Minibinder variants against the mycobacterial lipoprotein LppJ

A tryptophan in a loop near the C-terminus marks this site on LppJ, a lipoprotein from an unclassified Mycobacterium. The site also takes in strands rich in serine and tyrosine, and loops bearing both basic and acidic side chains.

The target sequence, which may be one domain of the protein: MVVDRLHSTPADALDHPANPVSDDQSKAQVVQSAQNIVTATGLQVSSAGYSLMSCKDRDDPPYQGSIYLTFSVPPAATADTYITRIAATLTGDGWAEGLPPNNHAFAKTLTRDGITAIVYRHDDEPRLGVLRVYGQCRNMNDHRRDATAWTDITDQFAATH

The starting design, a helical minibinder of 85 residues: MEEIIEYFKERMGDMDEAEFREAMRKYFYRNRKYFRENYSEEDMQELIKRIIYAYSDLKGLTEREYQDDVWYMIDFYNRYIKTPQ

A model of the two together, with the target as the first chain:
């Protein structure tokens, strides 16, 4: 007999994640990771938002937590120099540099524990940078029928001491 | 809301992403009093999502690109539209 038809392909693995997580766990995963990044790098957070994001298409599970965070570039630095320093700091803090992003010049992609951080220049505000944080694709809760709203979470990134 | 979405759908086909973002910024900023008085934050998020969804569908944006555009515009709304400058 042919081997079990449940033998995984990449699409099958995405549809059947090990150890699925709740909506709250999806959020906590990326918020805690982003907080750790801010602490390690000293980013001066200007704004931050949270939403669930489909790992496949806009409607289909699984979902991952996602953060869009803007930060101030120090007056003495260029955005590109500052982003290079951020990446170096995170690499020293156990993050691995990943595949180069193709959609943002001079962006840095970093991964740790299945979490992806992407740092790049803000498109319109020359004194701002952007940090995206993407969680693990393990949330199987069905959000196809409800609106997944962006939530302002800026207050969770107040400057530490 | 539907009339604003159709306004953008009629014009977005000739725009690259930078032009599209600029068109949205200009439209929302020019009409900021109207939006402050007539749209809740929830209404604005829905409007922004629906305009950008149409653009993303037309241009074949990835989910990450779609989300980047949505949050870019929500952040712009929070900074420059939601409260008087």
């Amino acid at each position: 007999m042919v081997v079990d038809r449940l033998h995984s392909t990449p699409a099958d693995a995405l549809d059947h994640p090990a150890n699925p997580v709740s909506d709250d766990q999806s959020k906590a995963q990326v918020v805690q990771s982003a907080q750790n990044i801010v602490t390690a790098t000293g980013l001066q957070v200007s704004s931050a938002g949270y939403s669930l994001m489909s790992c496949k298409d806009r409607d289909d599970p699984p979902y991952q937590g996602s953060i869009y965070l803007t930060f101030s570039v120090p007056p003495a630095a260029t955005a590109d120099t500052y982003i290079t320093r951020i990446a170096a700091t995170l690499t020293g803090d156990g993050w691995a540099e990943g595949l180069p992003p193709n959609n943002h010049a001079f962006a840095k992609t970093l991964t740790r524990d299945g979490i992806t951080a992407i740092v790049y220049r803000h498109d319109d505000e020359p004194r701002l940078g952007v940090l995206r944080v993407y969680g693990q694709c393990r949330n199987m809760n069905d959000h196809r029928r409800d609106a997944t709203a962006w939530t302002d979470i800026t207050d969770q990134f107040a400057a530490t001491h | 809301m539907e009339e604003i979405i159709e306004y953008f759908k009629e014009r977005m086909g000739d725009m690259d992403e930078a032009e599209f973002r600029e068109a949205m910024r200009k439209y929302f900023y020019r009409n900021r009093k109207y939006f402050r008085e007539n749209y809740s934050e929830e209404d604005m998020q829905e409007l922004i999502k629906r305009i950008i969804y149409a653009y993303s569908d037309l241009k074949g944006l990835t989910e990450r690109e779609y989300q980047d555009d949505v949050w870019y515009m929500i952040d712009f709304y929070n900074r420059y539209i939601k409260t008087p400058q």

All structures and binding effects here come from computation, and it would take experiments to confirm them. At the start, binder helix 4 lies across the strands and reaches target Trp150, helix 3 meets target Trp150 and Arg58, and helix 2 pairs its arginines with target Asp123 and Asp124. Each step mutates the current lead, initially the starting design, and is compared with it.

Step 1, L61F+R64A, ranks worse. In the lead, binder Leu61 grazes target Arg58 from a loop, while Arg64 on helix 4 rests against target Met53 and Tyr134. Alanine is probably too short to supply that packing, but the variant cannot be placed reliably on the target, and the two effects cannot be separated.

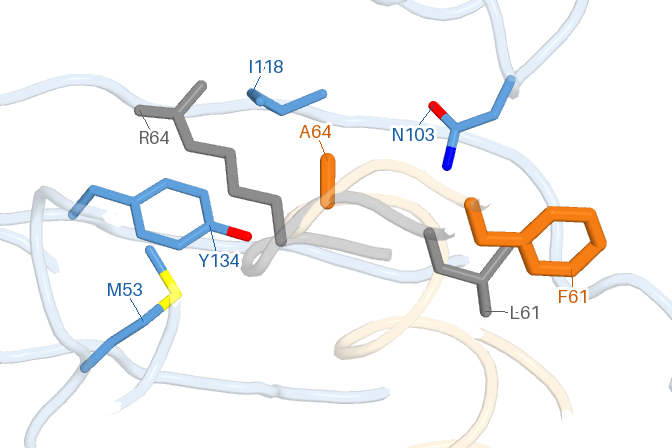
R64A and L61F with target Met53, Asn103, Ile118 and Tyr134, showing old side chains in gray, new ones in orange and target residues in blue. Each close-up shows one of several predicted models, with close polar atoms joined by dashes; the discussion ignores those that don't recur across predictions.

Step 2, Y53E+Y66W+I74F, is predicted to be tolerated without gain, so the lead stands. On helix 3, Glu53 keeps little of the tyrosine's contact with target Arg58. On helix 4, Trp66 lies against that arginine as Tyr66 does, and Phe74 adds target Thr148 to the existing contact with Trp150. Binder Glu63 loses its salt bridge to Arg58, so gains and losses may cancel.

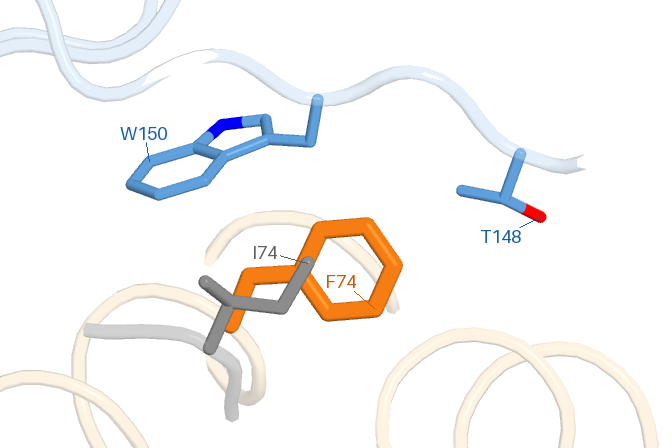
I74F beside target Thr148 and Trp150.

Step 3, R21M+K49V+N78P, is disfavored by the calculation and is dropped. The mutations remove the charge that pairs binder Arg21 with target Asp123 and the amine of binder Lys49, which hydrogen-bonds to the backbone of target Thr148. Binder Asn78 only brushes target Asp152, but proline there could distort helix 4. Any of these might matter, and the variant has no dependable pose to distinguish them.

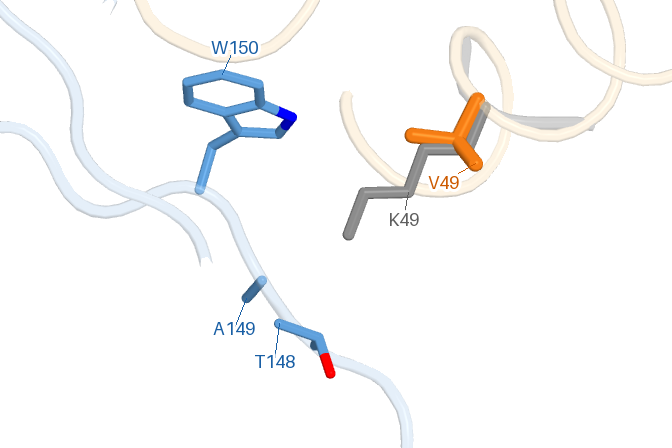
K49V, with the variant overlaid on the earlier design's pose, near target Thr148, Ala149 and Trp150.

Step 4, E63P+Y66E, is expected to enhance affinity and becomes the current lead. Early in helix 4, Pro63 gives up the glutamate's salt bridge to target Arg58 and only skims target Met53 and Lys56. Binder Glu66 takes over the bridge while preserving the tyrosine's packing against Arg58. Binder Asp57 now pairs with that arginine too, although binder Ser56 loses its hydrogen bond to it and Trp71 its contact with target Gly49. Better-placed negative charge around Arg58 is a plausible reason for the joint gain.

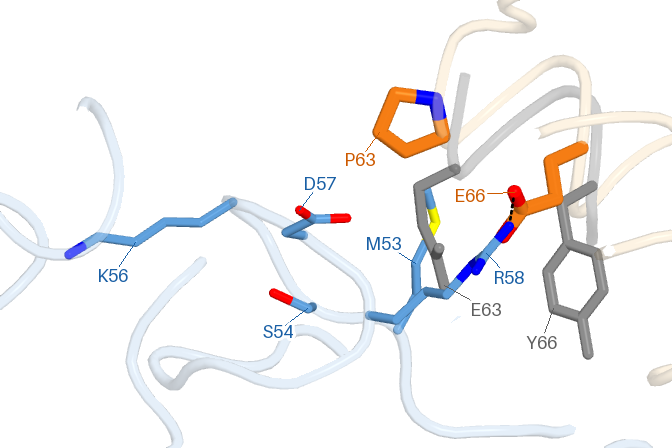
E63P and Y66E with target Met53, Lys56 and Arg58.

Step 5, E46Q+Q67H+D68E, ranks better, and all three mutations carry forward. Position 46 on helix 3 has no lasting target contact either way. Binder His67, like the glutamine it replaces, packs against target Met53 and hydrogen-bonds to Ser66 and Tyr134. The clearest change is at binder Glu68, which keeps the aspartate's links to target Arg132 and His104, packs against both, and adds hydrogen bonds to Asn103 and Tyr120. Its extra methylene seems to give useful reach, despite bringing it near the like charge of target Asp123. Binder Arg25 also settles against target Asp124.

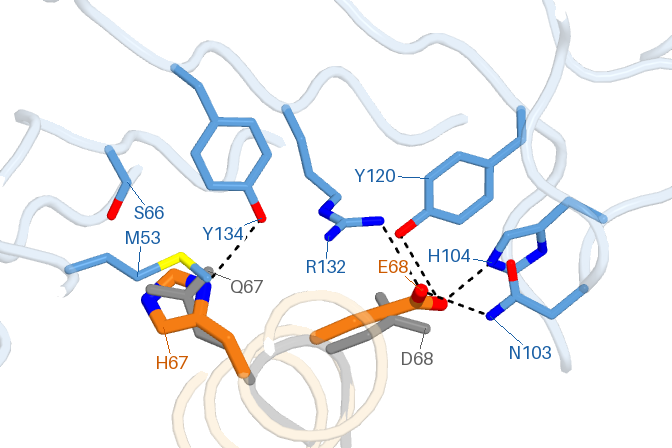
D68E and Q67H among target Met53, Ser66, Asn103, His104, Tyr120, Arg132 and Tyr134.

Step 6, Q46I+E68W, is predicted to destabilize the complex severely and is discarded. Binder Ile46 gains contact with target Ala147. Binder Trp68 spreads over target Pro101, His104, Ile118, Tyr120 and Arg132, but forfeits the Arg132 salt bridge and the hydrogen bonds to Asn103 and His104. Added nonpolar surface appears to be a poor exchange for a carboxylate in this polar pocket.

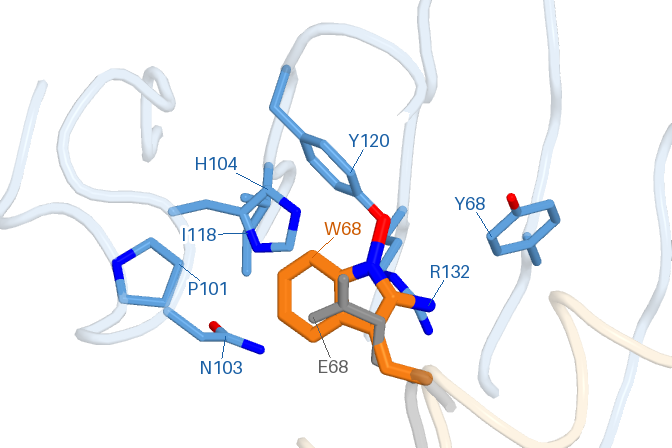
E68W with target Pro101, His104, Ile118, Tyr120 and Arg132.

Step 7, the single reversion E68D, ranks worse, so glutamate stays. Binder Asp68 still pairs with target Arg132 and bonds to His104 and Tyr120, but loses the Asn103 hydrogen bond and the packing against Arg132. New contacts from binder Glu65 to target Asn103 and from binder His67 to target Arg132 do not compensate. With charge unchanged, side-chain length is the likely difference.

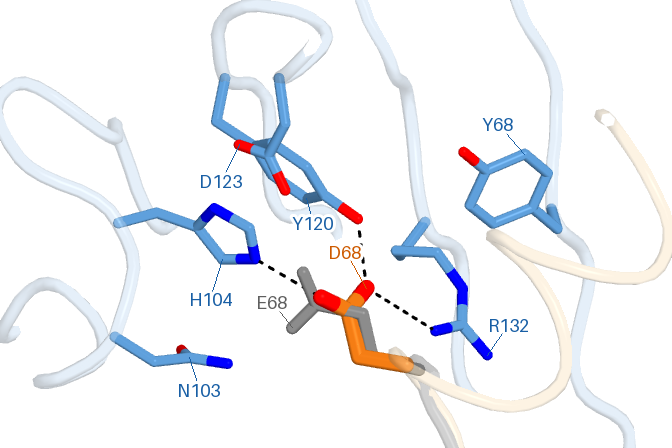
E68D with target Asn103, His104, Tyr120, Asp123 and Arg132.

Step 8, Q46M+I74W+D75S, is strongly disfavored by the calculation. Binder Met46 stays clear of the target, and Trp74 meets target Trp150 as isoleucine does. Binder Ser75 still touches target Tyr68 but lacks the aspartate's hydrogen bond to Ser47. Binder Arg79 also loses its bonds to target Ser46 and Ser47, and Glu68 its bond to target Tyr120. A bulkier residue beside a shortened one may shift helix 4 on the strands. The lead is unchanged.

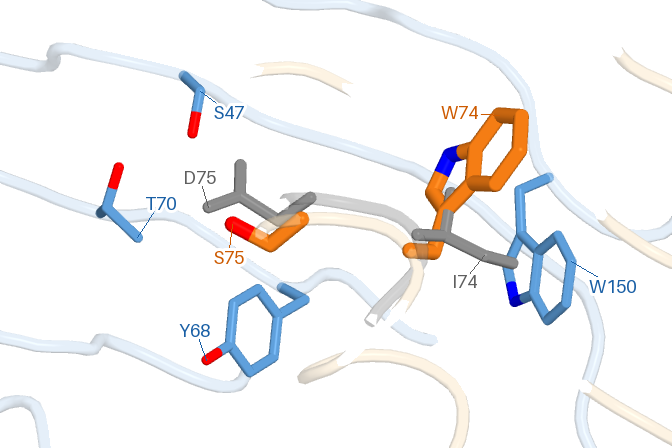
D75S and I74W with target Ser47, Tyr68, Thr70 and Trp150.

Step 9, I74L, is expected to reduce affinity and is not kept. Either side chain packs against target Trp150, so the local contacts do not explain the result. Binder Glu68 again loses its hydrogen bond to target Tyr120, hinting that a change in branching at position 74 can be felt further along the helix.

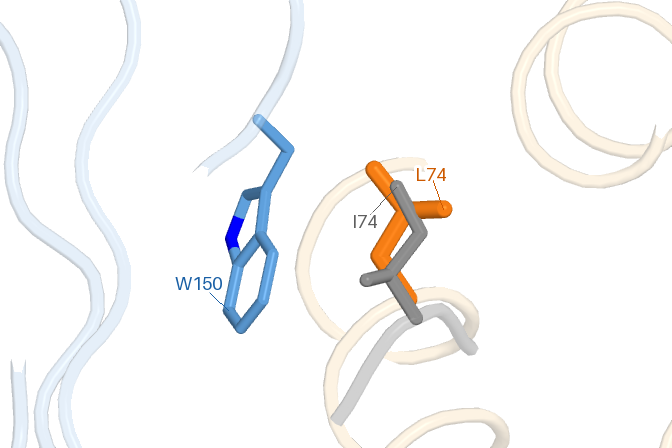
I74L next to target Trp150.

Step 10, R25N+E66D+H67T, ranks far worse than the lead, which stays. On helix 2, Asn25 cannot form the arginine's salt bridge with target Asp124. Binder Asp66 keeps the bridge to target Arg58 without the packing, and Thr67 keeps contact with target Met53 without the hydrogen bonds to Ser66 and Tyr134. Binder Ser56 regains a bond to Arg58 as binder Tyr53 loses one. Each new side chain is shorter, and the cost may be shared among them.

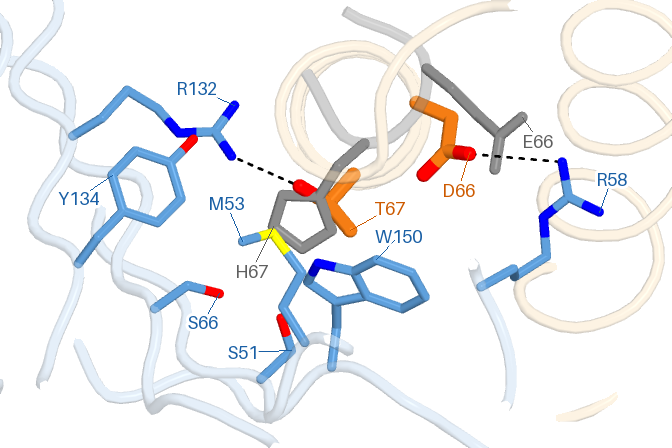
H67T and E66D with target Met53, Arg58, Ser66 and Tyr134.

Step 11, Y80M, leaves the ranking essentially level, and the lead keeps its tyrosine. Near the end of helix 4, Met80 drops the hydrogen bond to target Glu125 and finds no steady partner. Binder Arg79 also loses its bonds to target Ser46, Ser47 and Thr70. These polar contacts seem to add little, perhaps because water can replace them, which makes Arg79 a less likely cause of the decline in step 8.

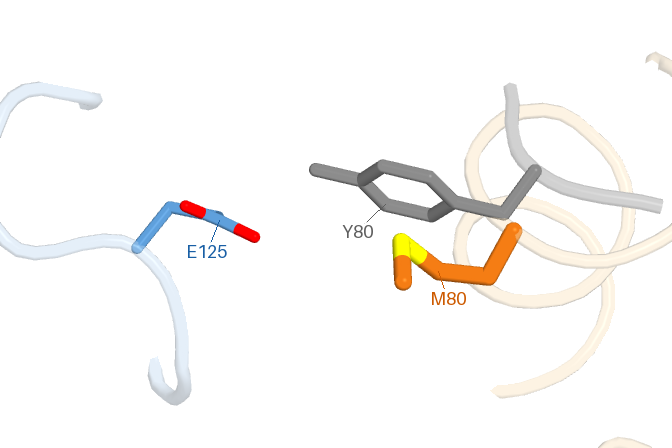
Y80M beside target Glu125.

Step 12, E65N+E68H+Y80K, is predicted to be highly damaging and is set aside. Binder Asn65 turns a glancing contact with target Asn103 into packing and a hydrogen bond, and Lys80 forms a salt bridge with target Glu125. Binder His68, however, retains the bond to target Tyr120 while losing those to Asn103 and His104 and the Arg132 salt bridge. The missing carboxylate is the likeliest cause, though it is not tested alone.

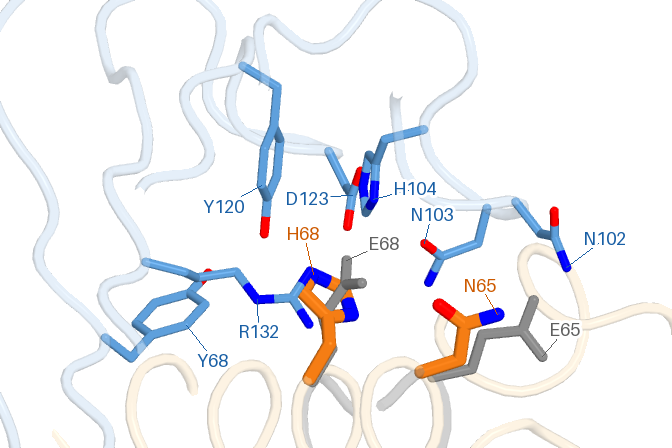
E68H and E65N with target Asn103, His104, Tyr120 and Arg132.

Step 13, D57L, is predicted to be roughly neutral and does not replace the lead. Leucine on helix 3 abandons the salt bridge to target Arg58, which also loses a backbone hydrogen bond with binder Tyr53 and packing with Glu66. The Asp57 bridge looks dispensable, possibly because Glu66 still offers the arginine a countercharge.

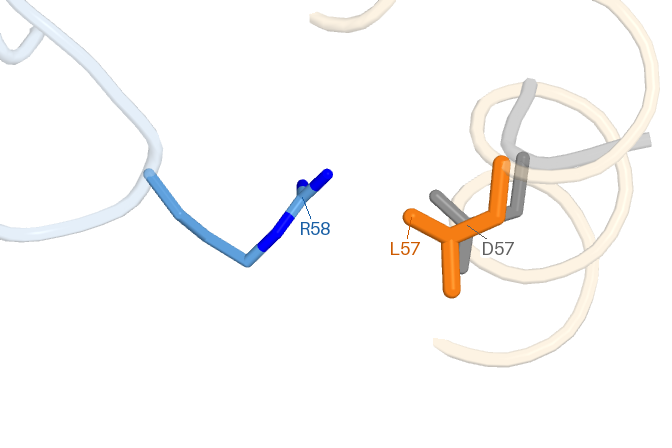
D57L beside target Arg58.

Step 14, D57N+E68M, is expected to reduce affinity sharply and is dropped. Binder Asn57 holds target Arg58 by a hydrogen bond in place of a salt bridge. Binder Met68 fits against target Pro101, His104, Tyr120 and Arg132 but lacks the glutamate's charge and side-chain hydrogen bonds. Elsewhere, contacts grow around target Asn102 and Asn103, while binder Gln45 parts from target Trp150 and Tyr72 from target His122. Since position 57 tolerates losing its charge in step 13, suspicion falls mainly on E68M.

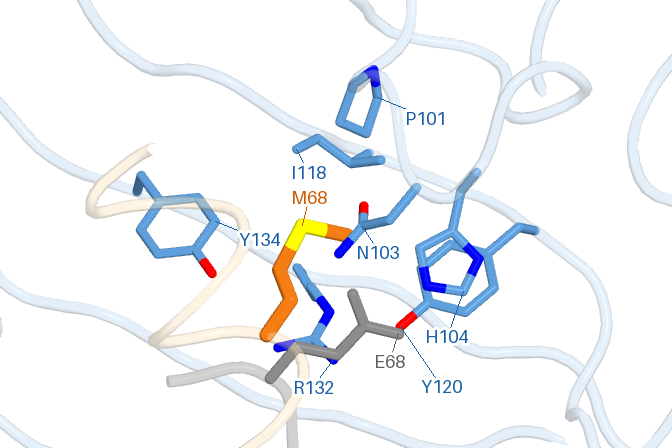
E68M among target Pro101, Asn103, His104, Tyr120 and Arg132.

Step 15, H67W+E68D+W71Q, ranks far worse, leaving the lead in place. Binder Trp71 spans target Tyr50, Ser51, Ser66, Tyr68 and Trp150, whereas Gln71 reaches only Tyr68. Binder Trp67 stays on target Met53 but loses the histidine's hydrogen bonds, and Asp68 again falls short of target Asn103. E68D is unfavorable alone, and the larger drop here suggests an added cost at position 67, 71 or both.

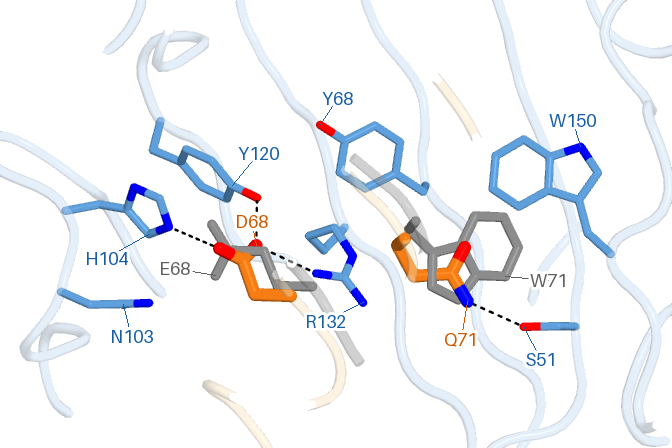
W71Q and E68D with target Ser51, Tyr68, Asn103, His104, Arg132 and Trp150.

Step 16, W71F, is predicted to stabilize the complex and becomes the current lead. Binder Phe71 lies against the same target residues as the tryptophan: Tyr50, Ser51, Ser66, Tyr68 and Trp150. The gain belongs to this mutation, although the unchanged partners do not explain it. The smaller ring may sit more comfortably between the strands and Trp150 while preserving the aromatic surface that glutamine lacks.

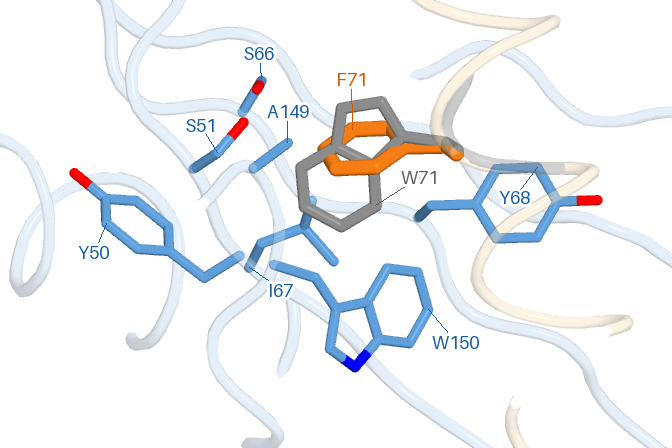
W71F with target Tyr50, Ser51, Ser66, Tyr68 and Trp150.

The best design of the series carries E46Q+E63P+Y66E+Q67H+D68E+W71F. It ranks far better than the start, and its interface is predicted with confidence.

Its sequence: MEEIIEYFKERMGDMDEAEFREAMRKYFYRNRKYFRENYSEEDMQQLIKRIIYAYSDLKGLTPREEHEDVFYMIDFYNRYIKTPQ

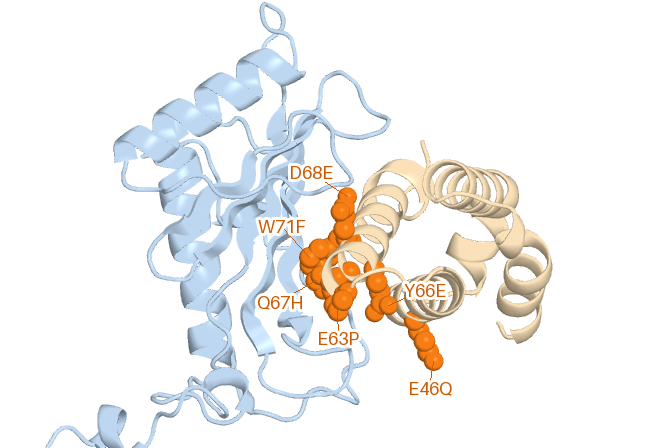
The whole final complex, with the target in pale blue, the binder in pale orange and side chains that differ from the start as orange spheres.

The predictions favor a binder that lays a helix across the LppJ strands with closely matched side chains. The clearest preferences are glutamate at binder position 68, long enough to join target Arg132, Asn103, His104 and Tyr120, and phenylalanine at 71, against target Tyr68 and Trp150. At binder position 74, also facing Trp150, isoleucine is preferred to leucine.

Combined mutations give less direct support for binder Glu66 at target Arg58, accompanied by Pro63, and for a hydrogen-bonding residue at 67. In the final model, His67 rests on target Met53 and bonds to Ser51. Similar evidence favors keeping binder Arg64 against target Met53 and Tyr134, binder Asp75 at target Ser47, and binder Arg21 and Arg25 opposite target Asp123 and Asp124. Binder positions 57 and 80 appear more forgiving.

The calculations argue against shortening binder Glu68, and every variant that removes its charge ranks far worse, even with added packing. Variants that trade the ring at 71 for glutamine, or combine tryptophan at 74 with serine at 75, also fare badly. Predicted affinity for this site seems to depend more on charge, reach and fit than on bulk.